Side-chain substitutions in a nanobody designed against MazF

Target, the MazF toxin from Clostridia: MVIAEIPYADEGGGKTRPALVLSSYEHNQNRRDLVVAKISGTGVFSPWDVKISKWPEAGLMKPSKVVCDHILVVNKASARKIGHIDPGPLAEVKKKIGLLLSL

Starting nanobody: QVQLVETGGGLVQAGGSLRLSCAASGNDISLYTMGWFRQAPGKQRELVAAIDGGGTADYADSVKGRFTISRDNTKGSVYLQMNSLKPEDTAVYYCAAVREGSDNPGVDYWGRGTQVTVSS

Backbone model:
Amino acid sequence: MVIAEIPYADEGGGKTRPALVLSSYEHNQNRRDLVVAKISGTGVFSPWDVKISKWPEAGLMKPSKVVCDHILVVNKASARKIGHIDPGPLAEVKKKIGLLLSL
Amino acid sequence: QVQLVETGGGLVQAGGSLRLSCAASGNDISLYTMGWFRQAPGKQRELVAAIDGGGTADYADSVKGRFTISRDNTKGSVYLQMNSLKPEDTAVYYCAAVREGSDNPGVDYWGRGTQVTVSS
Repeated sequence: MVIAEIPYADEGGGKTRPALVLSSYEHNQNRRDLVVAKISGTGVFSPWDVKISKWPEAGLMKPSKVVCDHILVVNKASARKIGHIDPGPLAEVKKKIGLLLSL
Repeated sequence: QVQLVETGGGLVQAGGSLRLSCAASGNDISLYTMGWFRQAPGKQRELVAAIDGGGTADYADSVKGRFTISRDNTKGSVYLQMNSLKPEDTAVYYCAAVREGSDNPGVDYWGRGTQVTVSS
């Protein structure tokens, strides 16, 4: 799974945010949109959060977490790959997404 | 609003050294974690080094022991000393700033980049 920067509408105008692409390769090749989970650098960890232990390889400049219960749909054309998530945190994200969605 | 301008790139032989500078203007950079990214042709941009407002640095594994990041908050400058350069260090190097304390860990400001070419 890849980490991408995506556009957000905020007061800063034009600022992007990192997000983890959740949607499968097959989905992404055939559809206009991506399904992503928010990445945050702050806040108290909830049971739905997964720490990104190797944040430099993820394309991030500071320690960050995947907020697995904050899911968005974004236009693929507006997303730009910046890194990837390590297998350990990725496995935990998949587990929490399955729990969130009652799978 | 911060503007970042990189200098110090160029052509160097393997084993050589270069020092990159990033001049920041606008806001007080002491409020930002500063860093260097690089991007080689056909590859993703990758973090090389970051240094927080208090001077604590971190490095990508591929450059540890060879590269040193530093900052001078009074001059508004960030530096990357690159020693023992290898051909695989060839890339465009970008200075970057992220506001400390922000919920959004994405880069706030990017420089325009400076080319580093390491010949064998």

The site combined the target's 55–64 stretch, including W55, M61 and K62, with a neighbouring surface formed by residues 15–18 and 38–41. The nanobody surrounded target M61 with framework and CDR side chains and laid CDR3 across the neighbouring surface. Residues are numbered sequentially along each chain, not by an antibody scheme. All structures and binding outcomes were computed, and none was tested by experiment. Each mutant was built on, and compared with, the best design so far, called the template.

Mutant 1 combined D58L in CDR2 with N104Y and P105L in CDR3. D58 had touched target W55, N104 had hydrogen-bonded to the backbone of target T16, and P105 had nestled among target P18, I39, S40, G41 and K62. All told, the mutant was predicted to bind far more weakly. No reliable complex emerged, and the blame could not be divided among the substitutions.

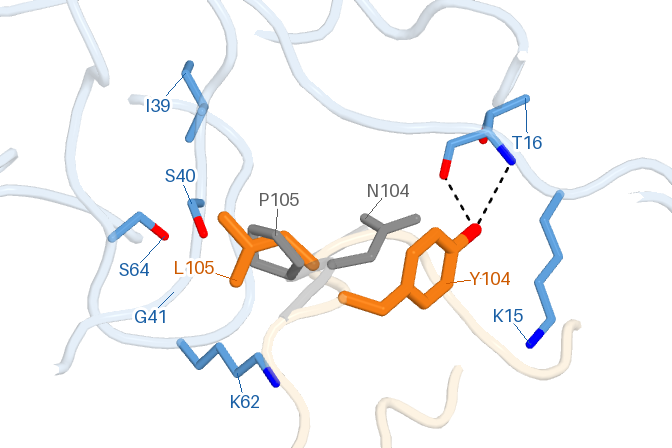
P105L and N104Y near target K15, T16, S40 and K62, with old side chains gray, new ones orange and target residues blue. Only one of the repeated predictions is pictured each time, with dashes for its possible hydrogen bonds; the text goes by what most predictions agree on, which may be fewer bonds.

Mutant 2 carried G106Y in CDR3, where glycine had only grazed target K15 and P18. The calculation indicated that this boosted binding, and the mutant became the template. The tyrosine lay against target E5, P18, G59 and I82, and binder P105 gained a backbone hydrogen bond with target M61. The ring probably covered surface that glycine had left bare.

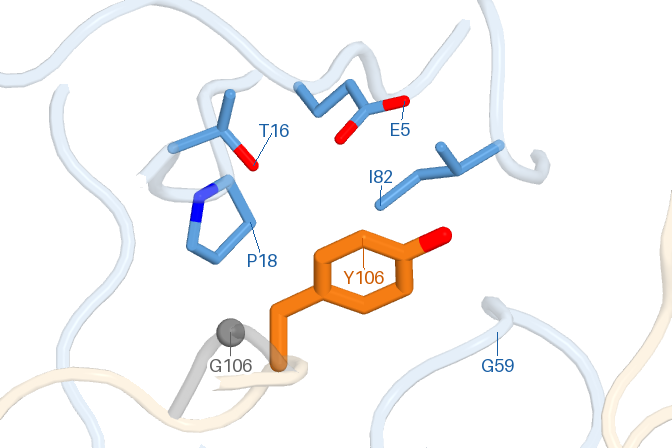
G106Y with target E5, P18, G59 and I82.

Mutant 3 carried P105M, replacing the proline that sat among target P18, S40, G41, K62 and S64. Against the target, it was predicted to perform far worse than the template. Methionine kept most of those neighbours and reached I39 but left P18, while binder N104 lost its bond to target T16. Proline restricts the backbone, so a flexible replacement may have loosened the loop.

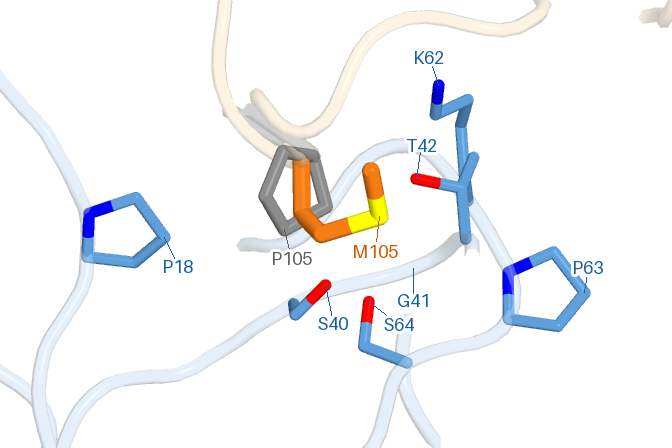
P105M with target P18, S40, G41, K62 and S64.

Mutant 4 put an aromatic ring in the same niche with P105F. Overall, its modelled binding was far weaker. It could not be placed reliably on the target, perhaps because phenylalanine offered neither the compactness nor the backbone restraint of proline.

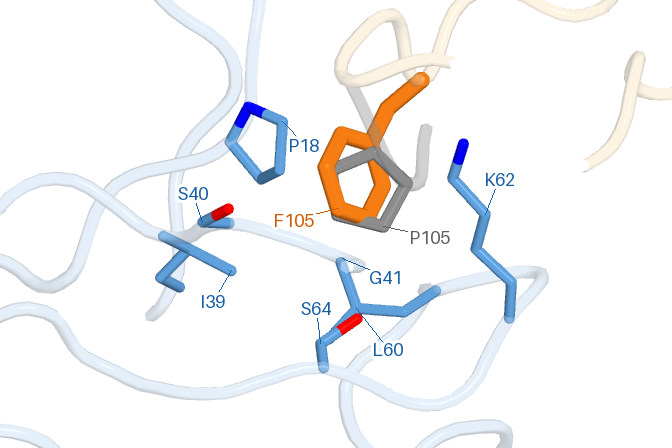
P105F with target P18, I39, S40 and K62.

Mutant 5 paired A50R and D58N in CDR2, where A50 had touched target M61 and D58 target W55. The pair appeared to improve predicted binding, and both entered the template. R50 lay against target W55 and hydrogen-bonded to the backbone of M61, while N58 shifted to target P56. Arginine suits a tryptophan face, and removing an acid may have helped near target E57, but neither substitution was tested alone.

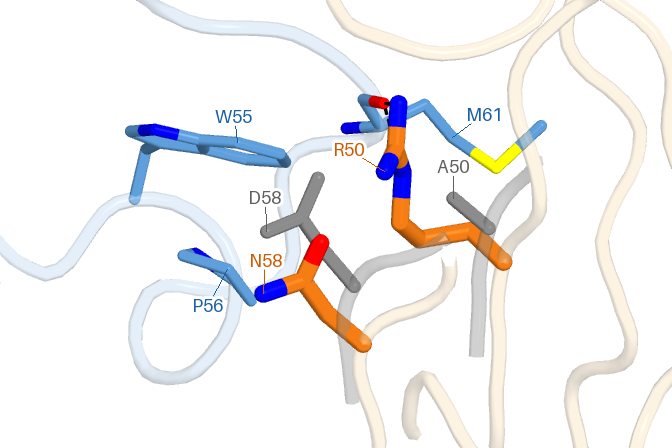
D58N and A50R with target W55, P56 and M61.

Mutant 6 carried D103N in CDR3. The aspartate had formed a salt bridge with target K38 and hydrogen bonds to S40, T42 and the G41 backbone. The mutant was computed to perform on par with the template, which was retained. Asparagine kept only the backbone bond to G41, suggesting that the charge mattered less than its contacts implied.

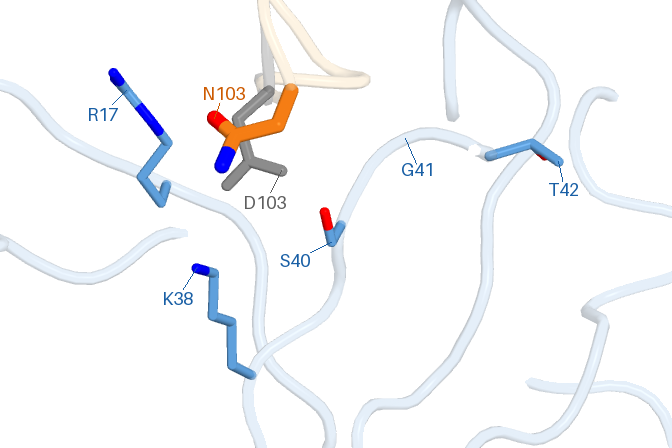
D103N with target R17, K38, S40, G41 and T42.

Mutant 7 combined G35Q in CDR1 with Y106L. G35 had lain just within reach of target M61, and Y106 had covered target E5, P18, G59, L60 and I82. Taken together, the substitutions gave far weaker predicted binding. No dependable pose was found, though crowding beside M61 and loss of the ring were both plausible causes.

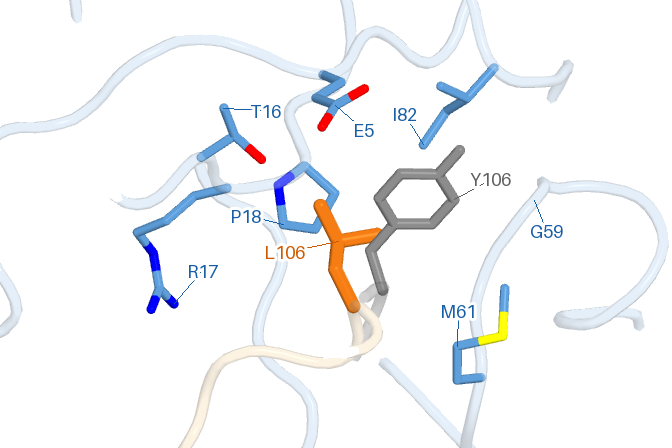
Y106L with target E5, P18, G59 and I82.

Mutant 8 combined M34W in CDR1 with D103N and Y106N. M34 had scarcely met target M61, D103 had paired with target K38, and Y106 had covered the patch around target P18. In the model, binding appeared severely compromised, with no credible complex. Since D103N alone had been neutral, suspicion fell on the bulky tryptophan or the small polar replacement for tyrosine.

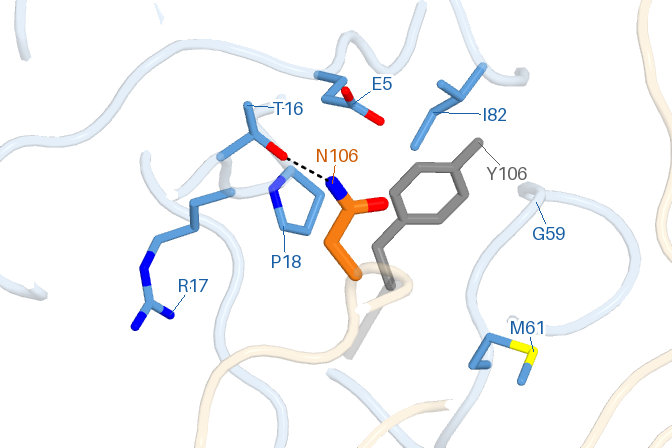
Y106N with target E5, P18, G59 and I82.

Mutant 9 carried R50I and P105L. R50 had engaged target W55 and M61, and P105 had filled its niche while making backbone bonds with target M61 and K62. Predicted performance fell far below the template's, and the pose was uncertain. Isoleucine could not supply arginine's side-chain hydrogen bond, although earlier results suggested that losing the proline might suffice.

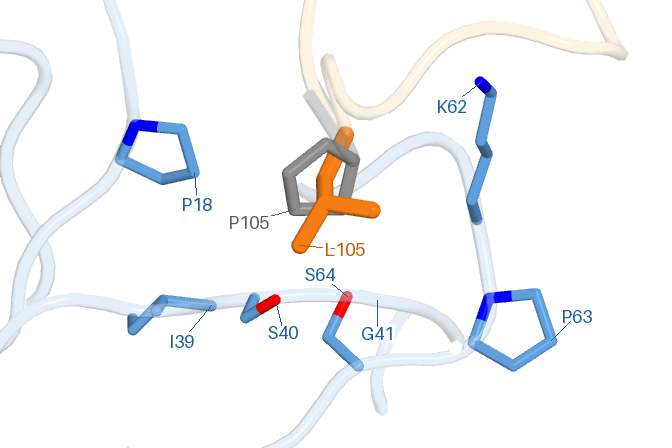
P105L with target P18, I39, S40, G41 and S64.

Mutant 10 introduced V98Y and D103M in CDR3. V98 had rested against target M61 and K62, and D103 had bonded to target K38, S40 and T42. All told, this variant was expected to bind far more weakly. It had no trustworthy pose; tyrosine may have crowded M61, or methionine may have suited the polar patch poorly.

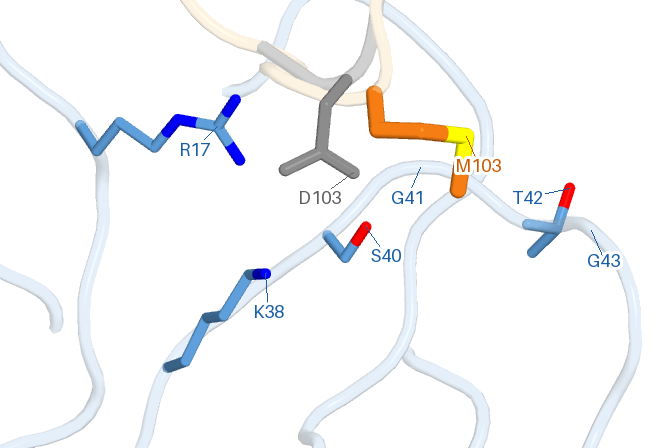
D103M with target R17, K38, S40 and T42.

Mutant 11 carried S102D and N104S in CDR3. Both original residues had hydrogen-bonded to target K62 through their backbones, and N104 had also touched target R17. The computation pointed to weaker binding. The new residues kept these contacts, but binder P105 lost its backbone bond with K62. The loop may have shifted, though the contacts gave no firm explanation.

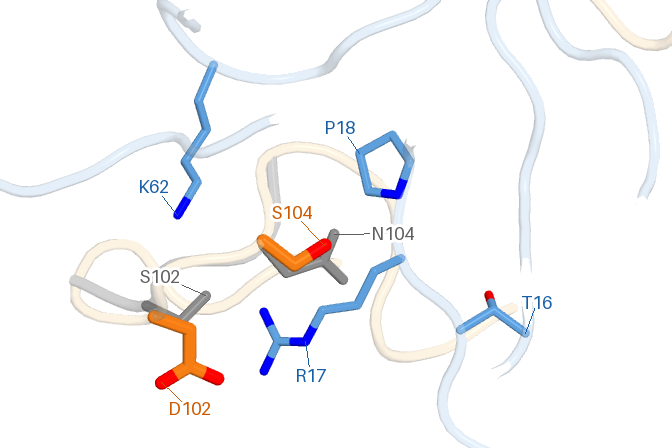
N104S and S102D with target T16, R17 and K62.

Mutant 12 combined M34W, at the fringe of target M61, with P105Y, in the niche lined by target P18, I39 and S40. Against the target, it fared far worse than the template in the prediction. W34 remained marginal. Y105 hydrogen-bonded to the backbone of target G41 but left P18, I39 and S64, and binder D103 lost its salt bridge with target K38. The larger ring probably displaced the loop, though W34 may have contributed.

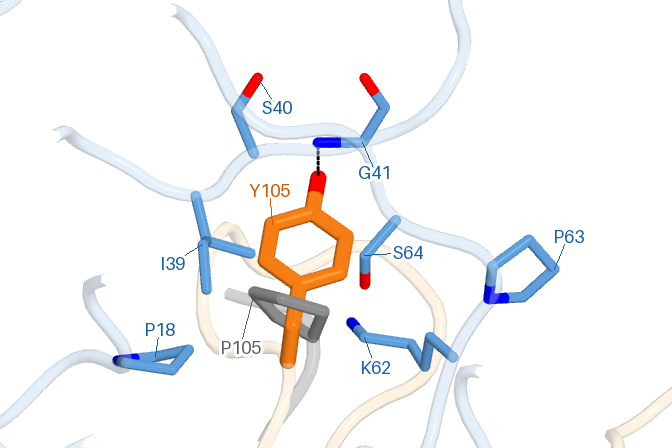
P105Y with target P18, I39, S40, G41 and S64.

Mutant 13 carried D52S in CDR2 and G101D and V107S in CDR3. D52 had made no lasting contact, while G101 had brushed target T42 and V107 target M61. On balance, it was predicted to bind more strongly, and all three substitutions joined the template. The new side chains made little or no contact, but binder R50 and A96 now touched target M61, and binder T33 touched target K62. The benefit was presumably indirect and could not be assigned to one substitution.

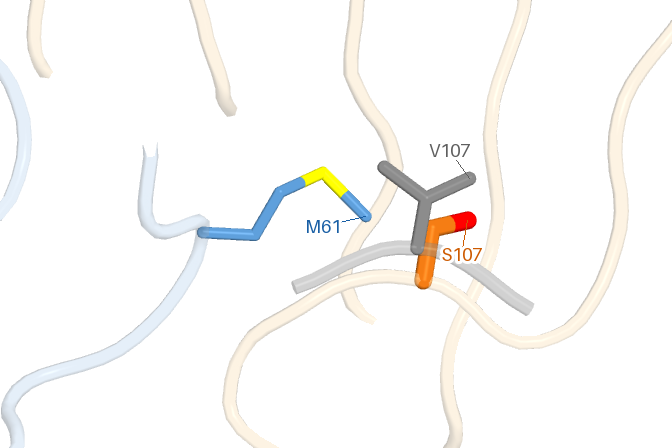
V107S with target M61.

Mutant 14 combined D103H and P105D. D103 had formed salt bridges with target R17 and K38, and P105 had occupied its usual niche. Modelling suggested a large loss of binding. H103 hardly reached the target, while D105 hydrogen-bonded to target G41 and S64 but left P18 and I39. The added polar bonds apparently could not compensate for losing the proline and the salt bridges together.

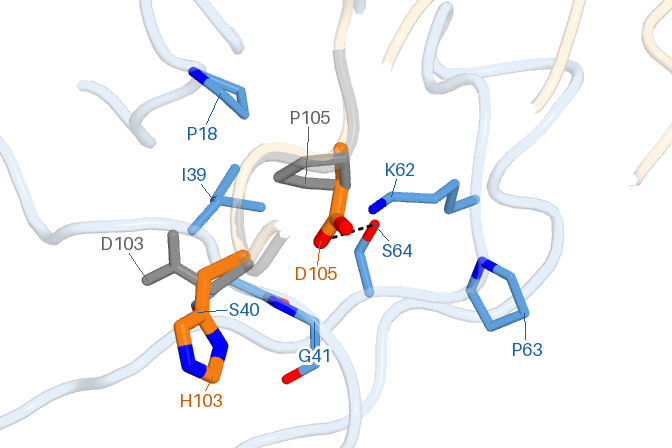
P105D and D103H with target P18, I39, S40, G41 and S64.

Mutant 15 carried R50A, N58H and Y106G. R50 had engaged target W55 and M61, N58 had touched W55, and Y106 had covered target E5, P18 and I82. Its computed performance was worse than the template's. H58 still met W55, but A50 lost both W55 and the hydrogen bond to M61, and G106 made only glancing contact. Removing the two large side chains was the likely cost.

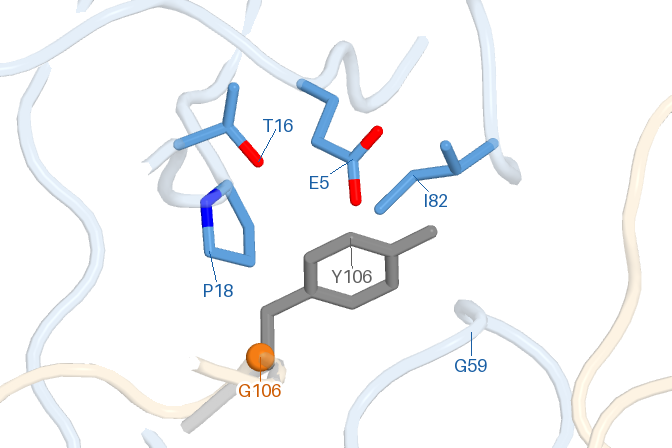
Y106G with target E5, P18, G59 and I82.

Mutant 16 carried Y106L alone, replacing the ring that lay against target E5, P18 and I82. The result was weaker predicted binding. Leucine touched the same residues, but binder N104 and P105 lost backbone bonds with target K62. The broad ring therefore seemed to seat the loop better than a branched aliphatic group did.

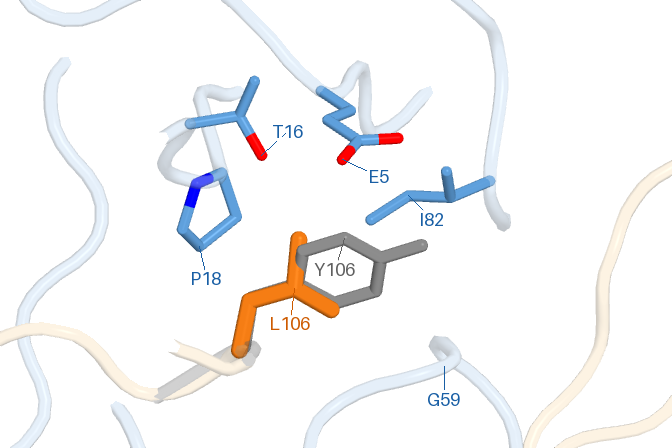
Y106L with target E5, P18, G59 and I82.

Mutant 17 carried G35V, at the glycine that just reached target M61. By the calculation, this greatly compromised binding. Valine did contact M61, but binder T33 lost its hold on target M61 and K62. Glycine probably left room that the methionine needed, a reading also consistent with the G35Q-containing mutant.

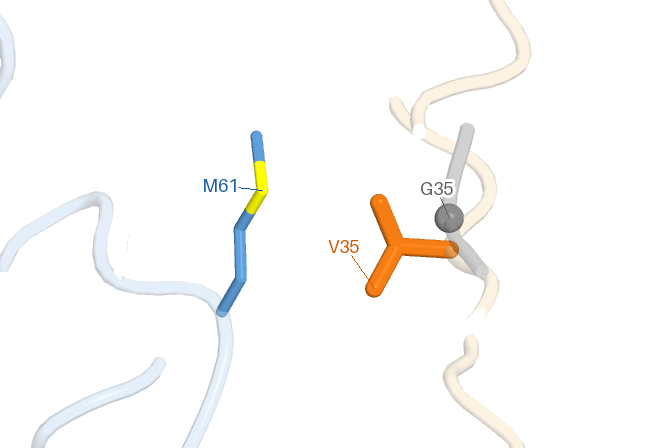
G35V with target M61.

Mutant 18 carried Y59W in CDR2, where tyrosine had made no sustained contact. It was predicted to perform about as well as the template, which was kept. Tryptophan merely skimmed target P56 and E57, apparently too peripheral to matter.

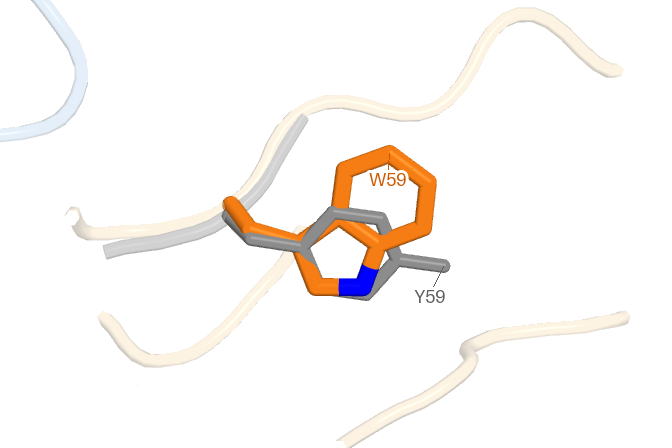
Y59W, with no target residue close enough to be drawn.

The best design was mutant 13, which carried A50R, D52S, D58N, G101D, G106Y and V107S. Its modelled interface was confident, and it was predicted to bind far better than the starting nanobody.

Final nanobody: QVQLVETGGGLVQAGGSLRLSCAASGNDISLYTMGWFRQAPGKQRELVARISGGGTANYADSVKGRFTISRDNTKGSVYLQMNSLKPEDTAVYYCAAVREDSDNPYSDYWGRGTQVTVSS

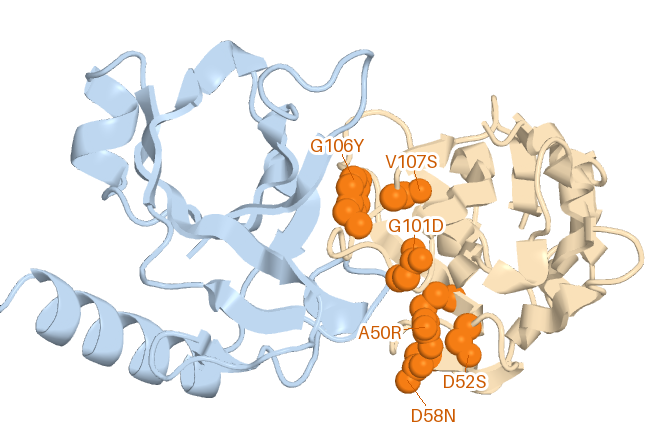
The final complex, with the target pale blue, the binder pale orange and side chains that differ from the start as orange spheres.

The predictions favored a binder that enclosed target M61 with T33, F37, L47, A96 and V98, while leaving room for it with glycine at 35. In CDR3 they favored proline at 105, fitted among target P18, I39 and S40 with its backbone paired to the target's, and a broad aromatic side chain at 106 over target E5, P18 and I82. Arginine at 50, introduced together with asparagine at 58, suited target W55 and the M61 backbone. Binder position 103, beside target R17 and K38, accepted either aspartate or asparagine.

The changes to avoid were replacing P105, enlarging G35 and shrinking Y106, since every mutant containing one of them was predicted to bind more weakly, even when the new side chain made contacts of its own.